The surface covered by the binder lay toward the C-terminal end of the target, on a patch made of helices and their adjoining loops. The target was a DUF6036 domain-containing protein from Carboxydothermus, and the binder was a 73-residue minibinder.

Target sequence: MIQSLKKITNIFEKEKIRYCLIGGLAVSFYAEPRSTFDIDILALWPEPQEIFFDILERNSVKFNYIKSSLADPVGDIIKAVIDNVSIDIIMARFPHEIDFVNNAIEVTIEEKEKFKIISLYDLIAQKLLAGGPKDLFDVAMLLKYNQKNISLDSLKLHLQKYKINLEPFLKFISIYEKDKGLF

Starting binder: SLLERAVKEFKKLSPKQRKEFLEAFREVRKDGMKAMDKLVEVLEELSPEFQRQFVSFHFFGSEEEIDEFLSLQ

Computed backbone of the complex, before any changes:
């Protein structure tokens, strides 16, 4: 997995394509590790997108392209396969998604390879914007596992840039935490 | 099941409370965090047992079960 991921991110770096790791891999990095997850990459696609297809083809990357509509919650997707590893490359479509890519931080994974990953505060923002039950559960886990590294005041200020009010979520999870003790 | 427990407590609410809650929950499904304020306001005024059962159901229920809950009333 890490080798396949580095192959695609090396192509991005060589071609000056900005990206960040998101999804299950990002949640696993900041919170409780999972045994398996899909690899999701948010990227600023070259325009026109045929340039991106040419880049992938020249580097012998097999892929399928899935066009989205404006009604879809995510942008266009390239589903790449490298050494039998499936990698979804998602178009950064909205201004906040472009910000997530631009704010990405460099991290070392498995003491070997460096990658750009969505920042913790932007990951929380992404999940709150998505707002599904699974996404909100991920936010609760991110808050739990990073209590020492999160300033709630700083997080609230950061989320305000995306017009997200954190207080209703904090009240919502407090009902669950106090009664169940699951976190 | 989590759905059955949430529905049981939901049905103890008044018709007006049930309608108001479903409207708020549908708005969160549509507009996400922009609508969460209203959902929390409504939920806080409801019975503590419904609060507990609904929050647990929200986190651990399937999308199919959530769609079924939203079809009540």
């Amino acid at each position: 997995m890490i080798q396949s991921l580095k192959k695609i991110t090396n192509i991005f770096e060589k071609e000056k394509i900005r990206y960040c790791l998101i999804g299950g891999l990002a949640v696993s990095f900041y919170a409780e590790p999972r045994s398996t997850f899909d690899i999701d990459i948010l990227a600023l696609w070259p325009e026109p997108q045929e340039i991106f297809f040419d880049i992938l083809e020249r580097n012998s990357v097999k892929f399928n392209y899935i066009k989205s509509s404006l009604a879809d919650p995510v942008g266009d997707i390239i589903k790449a396969v490298i050494d039998n590893v499936s990698i979804d490359i998602i178009m950064a479509r909205f201004p906040h998604e472009i910000d997530f890519v631009n704010n990405a931080i460099e991290v070392t994974i498995e003491e070997k390879e460096k990658f750009k990953i969505i920042s913790l505060y932007d990951l929380i923002a992404q999940k709150l914007l998505a707002g599904g039950p699974k996404d909100l559960f991920d936010v609760a886990m991110l808050l739990k596992y990073n209590q020492k590294n999160i300033s709630l005041d700083s997080l609230k200020l950061h989320l305000q840039k995306y017009k997200i009010n954190l207080e209703p979520f904090l009240k919502f999870i407090s009902i669950y935490e106090k009664d169940k003790g699951l976190f | 099941s989590l759905l059955e427990r949430a529905v049981k407590e939901f049905k103890k609410l008044s018709p007006k409370q049930r309608k108001e809650f479903l409207e708020a929950f549908r708005e969160v499904r549509k507009d996400g965090m922009k609508a969460m304020d209203k959902l929390v306001e409504v939920l806080e005024e409801l019975s503590p047992e419904f609060q507990r059962q609904f929050v647990s159901f929200h986190f651990f229920g399937s999308e199919e079960e959530i769609d079924e809950f939203l079809s009540l009333q």

All structures and changes in binding described here came from computation, not experiment. Each variant was built on the best design so far, the template, and compared with it. The starting binder could not be placed reliably on the target, so its residues had no known partners.

The first variant, L43K+R52E, put a positive charge in place of Leu43 in the binder's third helix and reversed the charge of Arg52 in its fourth. Due to these swaps, the predicted interaction was undermined. The placement stayed uncertain, and neither swap could be singled out as the cause.

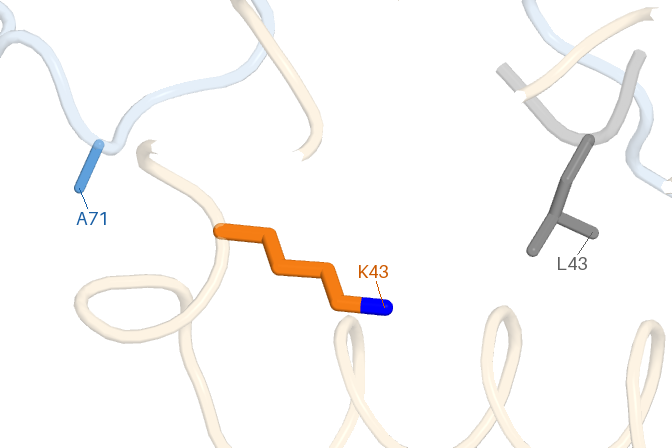
L43K near target Ala71, with the old binder laid onto the new pose and, as in all close-ups, the old side chain gray, the new one orange and target residues blue. These views use one predicted model apiece and draw its polar contacts as dashes; only those that persist from model to model count as bonds in the text.

F54S traded Phe54, in the fourth helix, for a small polar residue. Relative to the template, it weakened the modelled association. Losing the ring may have cost hydrophobic packing, but there was no dependable pose to show where.

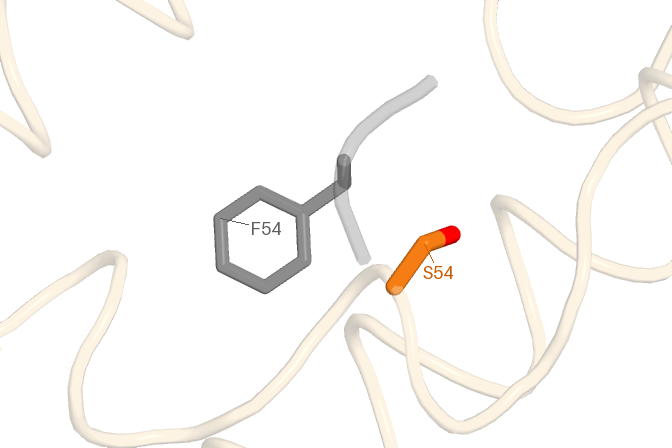
F54S, with the old binder laid onto the new pose and no target residue close enough to draw.

L43F kept position 43 hydrophobic but enlarged it to an aromatic ring. Under this swap, the computed interface became weaker. The binder still had no settled position, leaving the reason open.

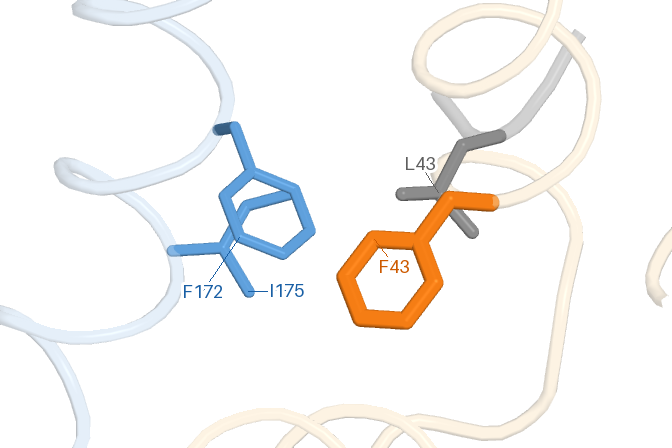
L43F beside target Phe172 and Ile175.

M33E replaced Met33, a flexible hydrophobic residue in the third helix, with an acid. Once it was made, the binder was expected to grip more loosely than the template. Burying a charge is costly, though no reliable structure showed that happening here.

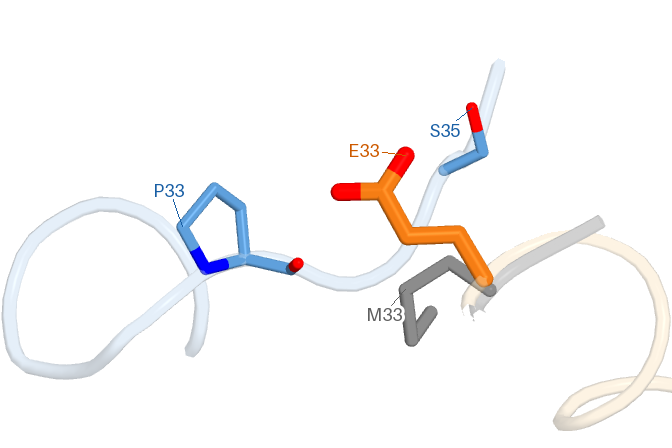
M33E near target Pro33 and Ser35, with the old binder laid onto the new pose.

R52Y exchanged the positive charge of Arg52 for an aromatic ring. With the template as the baseline, it lowered predicted affinity, again without a trustworthy pose. Both variants lacking this arginine had now lost ground, a tentative hint that it was useful.

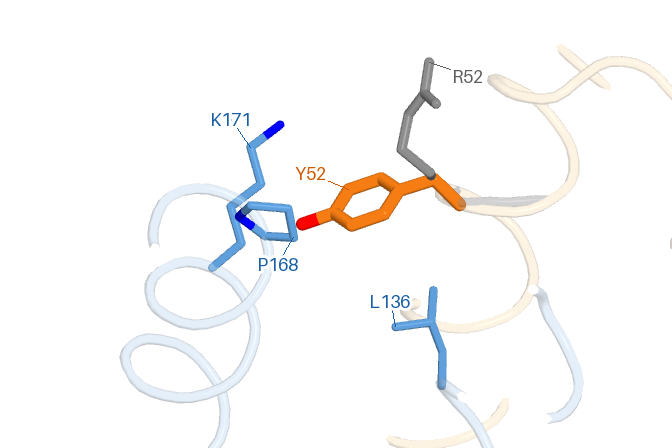
R52Y near target Leu136, Pro168 and Lys171, with the old binder laid onto the new pose.

M33G removed the Met33 side chain altogether. This variant looked, in the prediction, like neither a better nor a worse binder than the template. Its placement remained doubtful, and I would read little into a tie between two poorly placed designs.

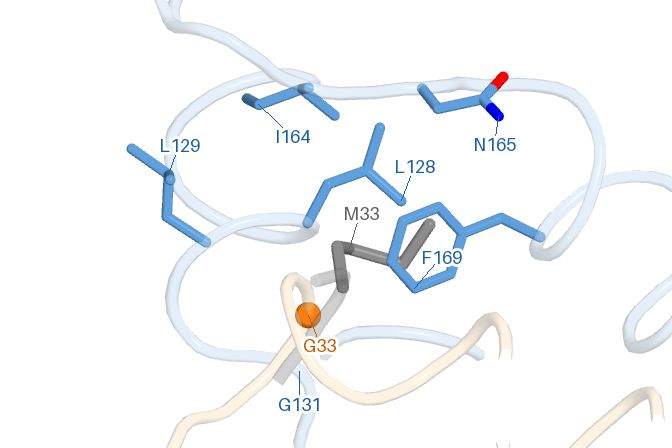
M33G beside target Leu128, Leu129, Gly131, Ile164, Asn165 and Phe169.

V40I lengthened Val40, in the third helix, by one carbon. Due to this swap, the modelled interaction suffered. No dependable contacts emerged to explain why so small an addition mattered.

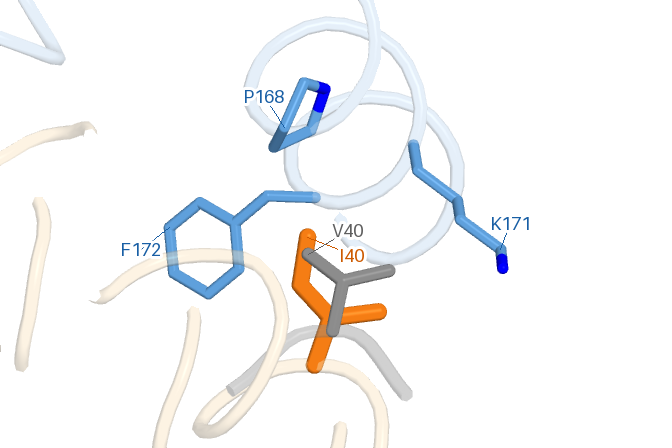
V40I beside target Pro168, Lys171 and Phe172.

F60S replaced the ring of Phe60, in the fourth helix, with serine. Relative to the template, it left the predicted association about the same. The binder was still not reliably docked, and the template remained the starting sequence.

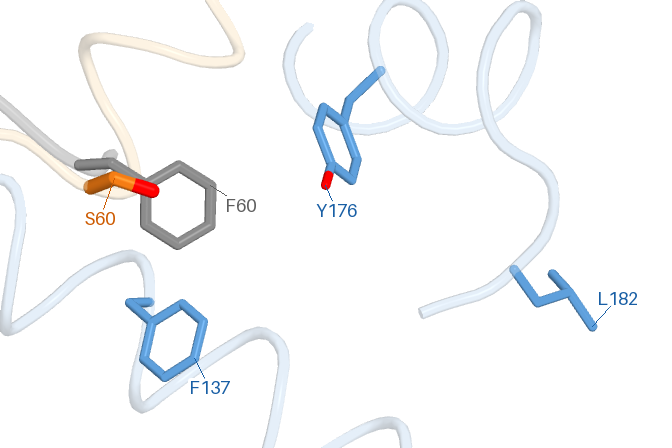
F60S beside target Phe137, Tyr176 and Leu182.

H58Y put tyrosine in place of His58 in the fourth helix, whose partners were likewise unknown. Under this swap, the computed interface became far stronger, and the binder settled into a well-defined pose. Tyr58 lay against the target's Pro133, Leu136 and Phe172. Its ring is larger and less polar than histidine's, and probably covered this nonpolar patch well enough to anchor the binder. The variant became the template.

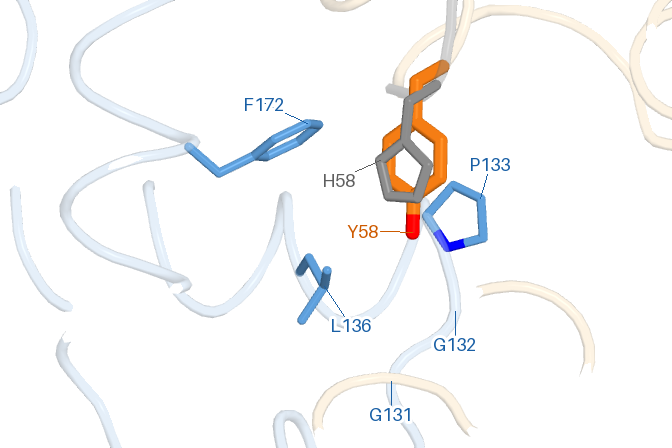
H58Y beside target Gly131, Gly132, Pro133, Leu136 and Phe172.

D37S+F59W changed both contacting helices. Binder Asp37 had rested on target Pro168, while binder Phe59 had sat among the target's Leu136, Phe137, Phe172, Ile173 and Tyr176. Once the pair was made, the predicted grip was far looser than the template's. Ser37 still met Pro168, and Trp59 kept the phenylalanine's partners while also reaching Phe183. The larger ring may have crowded a pocket that was already filled, but the serine could also have been responsible.

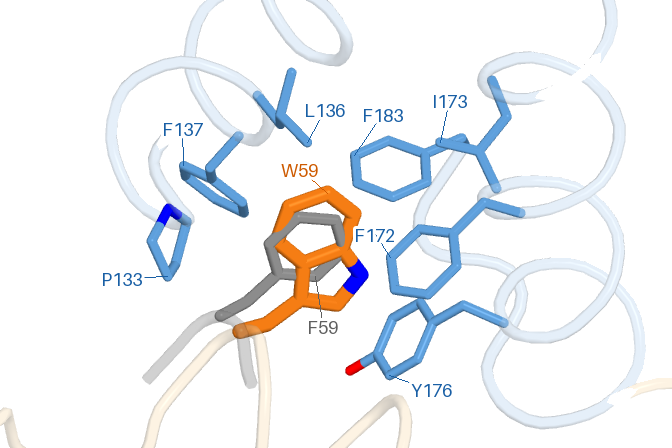
F59W beside target Pro133, Leu136, Phe137, Phe172, Ile173, Tyr176 and Phe183.

L43F was then tried on the Tyr58 template, where Leu43 touched the target's Phe172 and Ile175. Against that baseline, it lowered predicted affinity. Phe43 reached the same residues, but binder Val55 lost its contact with Ile175. The rigid ring seemed to disturb neighbouring packing without finding anything new, which would also fit its earlier result.

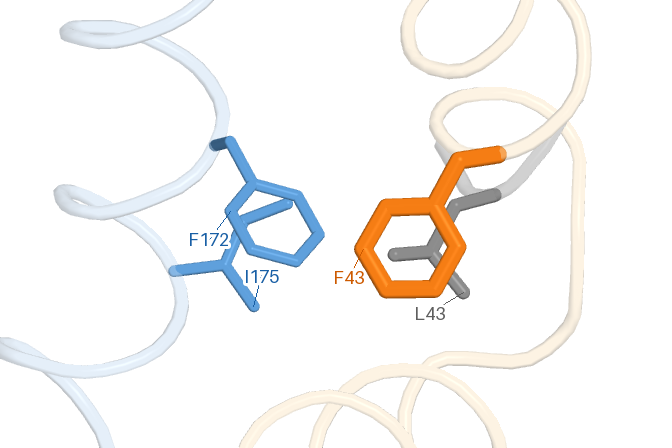
L43F on the Tyr58 template, beside target Phe172 and Ile175.

E44L replaced Glu44, a third-helix residue that only grazed target Lys171. The variant was predicted to be a better binder than the template. Leu44 leaned on target Ile175, so the likely gain came from exchanging a marginal polar encounter for hydrophobic contact. Leu44 joined Tyr58 in the template.

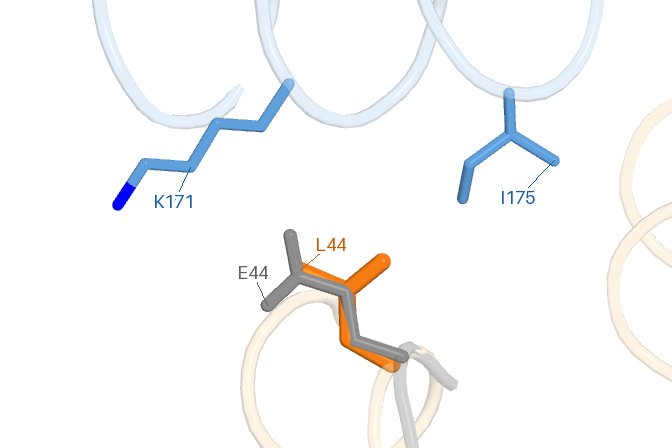
E44L beside target Lys171 and Ile175.

F60E put an acid in place of Phe60, which had lain against the target's Phe137 and Tyr176. The modelled interaction was essentially undisturbed by this swap. Glu60 gave up Phe137 but stayed against Tyr176, hydrogen-bonded to it and formed a salt bridge with target Lys180. Nearby, binder Ser56 gained a hydrogen bond to target Asp179, while binder Arg52 lost its salt bridge to that residue. Gains and losses apparently cancelled. Together with the earlier serine, this suggested a tolerant position, and the template kept Phe60.

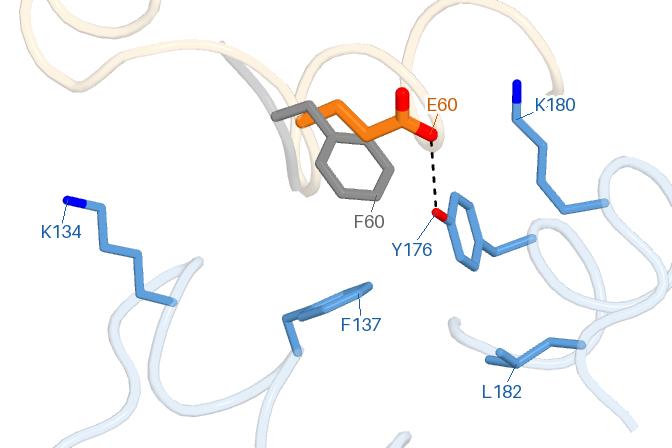
F60E beside target Lys134, Phe137, Tyr176, Lys180 and Leu182.

F59Y added a hydroxyl to Phe59, which in this template nestled among the target's Leu136, Phe137, Phe172 and Ile173 and had a backbone hydrogen bond with target Lys134. Relative to the template, it greatly weakened the predicted association. The binder could no longer be placed with any certainty. A snug nonpolar pocket would plausibly offer the hydroxyl neither room nor a partner, a reading that also suited the tryptophan variant, which likewise carried a larger side chain with a polar group.

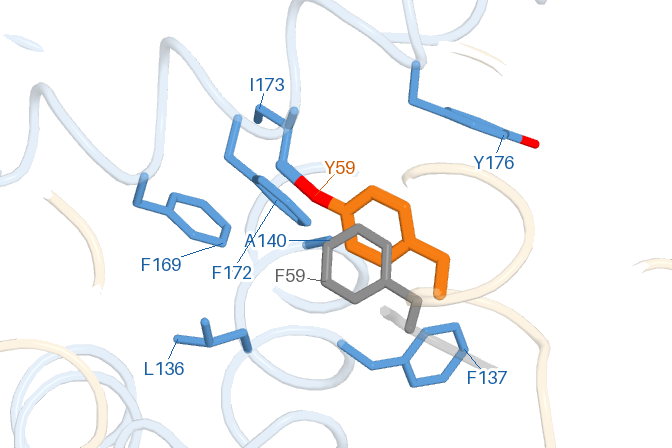
F59Y beside target Leu136, Phe137, Ala140, Phe169, Phe172, Ile173 and Tyr176.

D37E+F54I lengthened Asp37, which touched target Pro168, and replaced Phe54, which touched target Phe172. Under the pair, the computed interface became stronger. Glu37 stayed on Pro168, Ile54 made no consistent contact with the target, and binder Met36 gained a contact with target Phe169. Glutamate suits a helix better than aspartate, and removing the ring may have let the helices settle differently, but the two effects could not be separated. Both swaps entered the template.

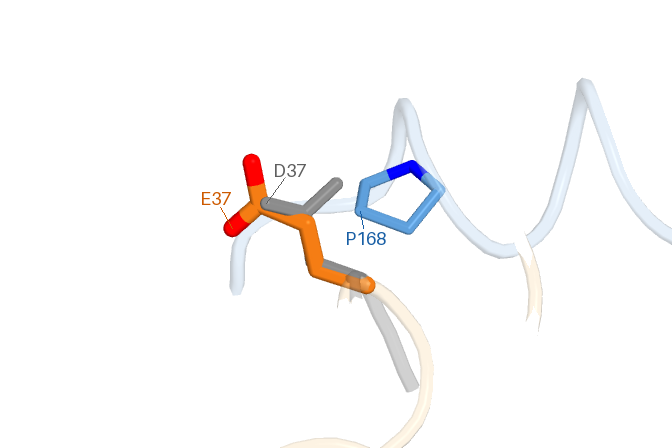
D37E beside target Pro168.

E37V put a short, branched hydrophobic residue in place of Glu37, which rested on target Pro168. Once it was made, the binder was expected to hold the target far more loosely than the template did. Val37 still touched Pro168, but binder Met36 came away from target Phe169 and binder Gln51 from target Ile175. Every residue tried at position 37 had reached the proline, so that contact alone explained little. Valine's branching next to the backbone may have shifted the helix, or the acid may have helped in a way the contacts did not reveal. The template kept Glu37.

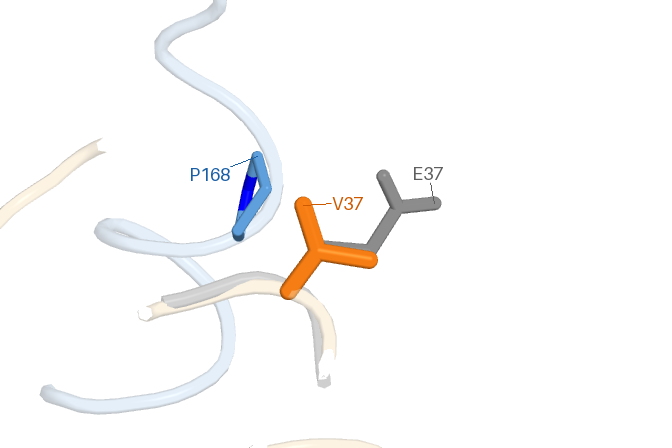
E37V beside target Pro168.

The best design overall carried D37E+E44L+F54I+H58Y. It was predicted to bind far better than the starting binder, with a well-defined interface.

Final binder: SLLERAVKEFKKLSPKQRKEFLEAFREVRKDGMKAMEKLVEVLLELSPEFQRQIVSFYFFGSEEEIDEFLSLQ

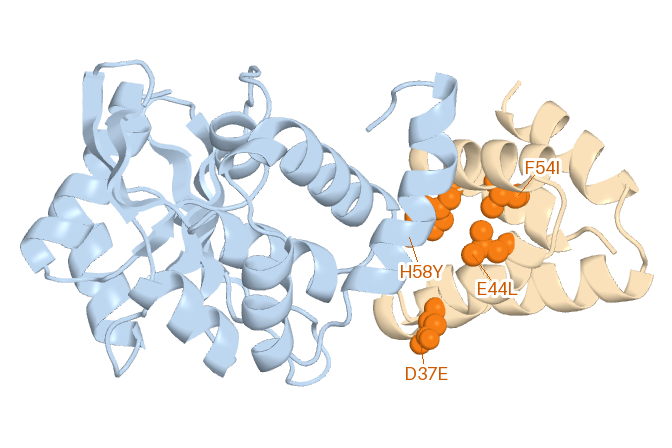
The whole final complex, with the target pale blue, the binder pale orange and the side chains that differ from the start as orange spheres.

Taken together, the predictions favored closely fitted hydrophobic side chains on the binder's third and fourth helices, gathered around target Phe172. The clearest preferences were tyrosine at binder position 58, covering the target's Pro133, Leu136 and Phe172, and phenylalanine at 59, in the pocket formed by Leu136, Phe137, Phe172, Ile173 and Phe183. Leucine was favored at both 43 and 44, against target Phe172 and Ile175 respectively. The binder's Met33, Met36, Val40 and Val55 extended the nonpolar cover, though their individual roles were less well established.

Around that core, the predictions favored an acid at binder position 37, beside target Pro168, with glutamate doing best in combination with Ile54. They also supported keeping binder Arg52, which formed a salt bridge with target Asp179 in the final model, while position 60 accepted either an aromatic or a polar residue. They argued most strongly against tyrosine at 59 and valine at 37, and plainly against phenylalanine at 43. Tryptophan at 59 and serine at 37 were disfavored as a pair, and the cases against isoleucine at 40, glutamate at 33 and serine at 54 rested on uncertain poses.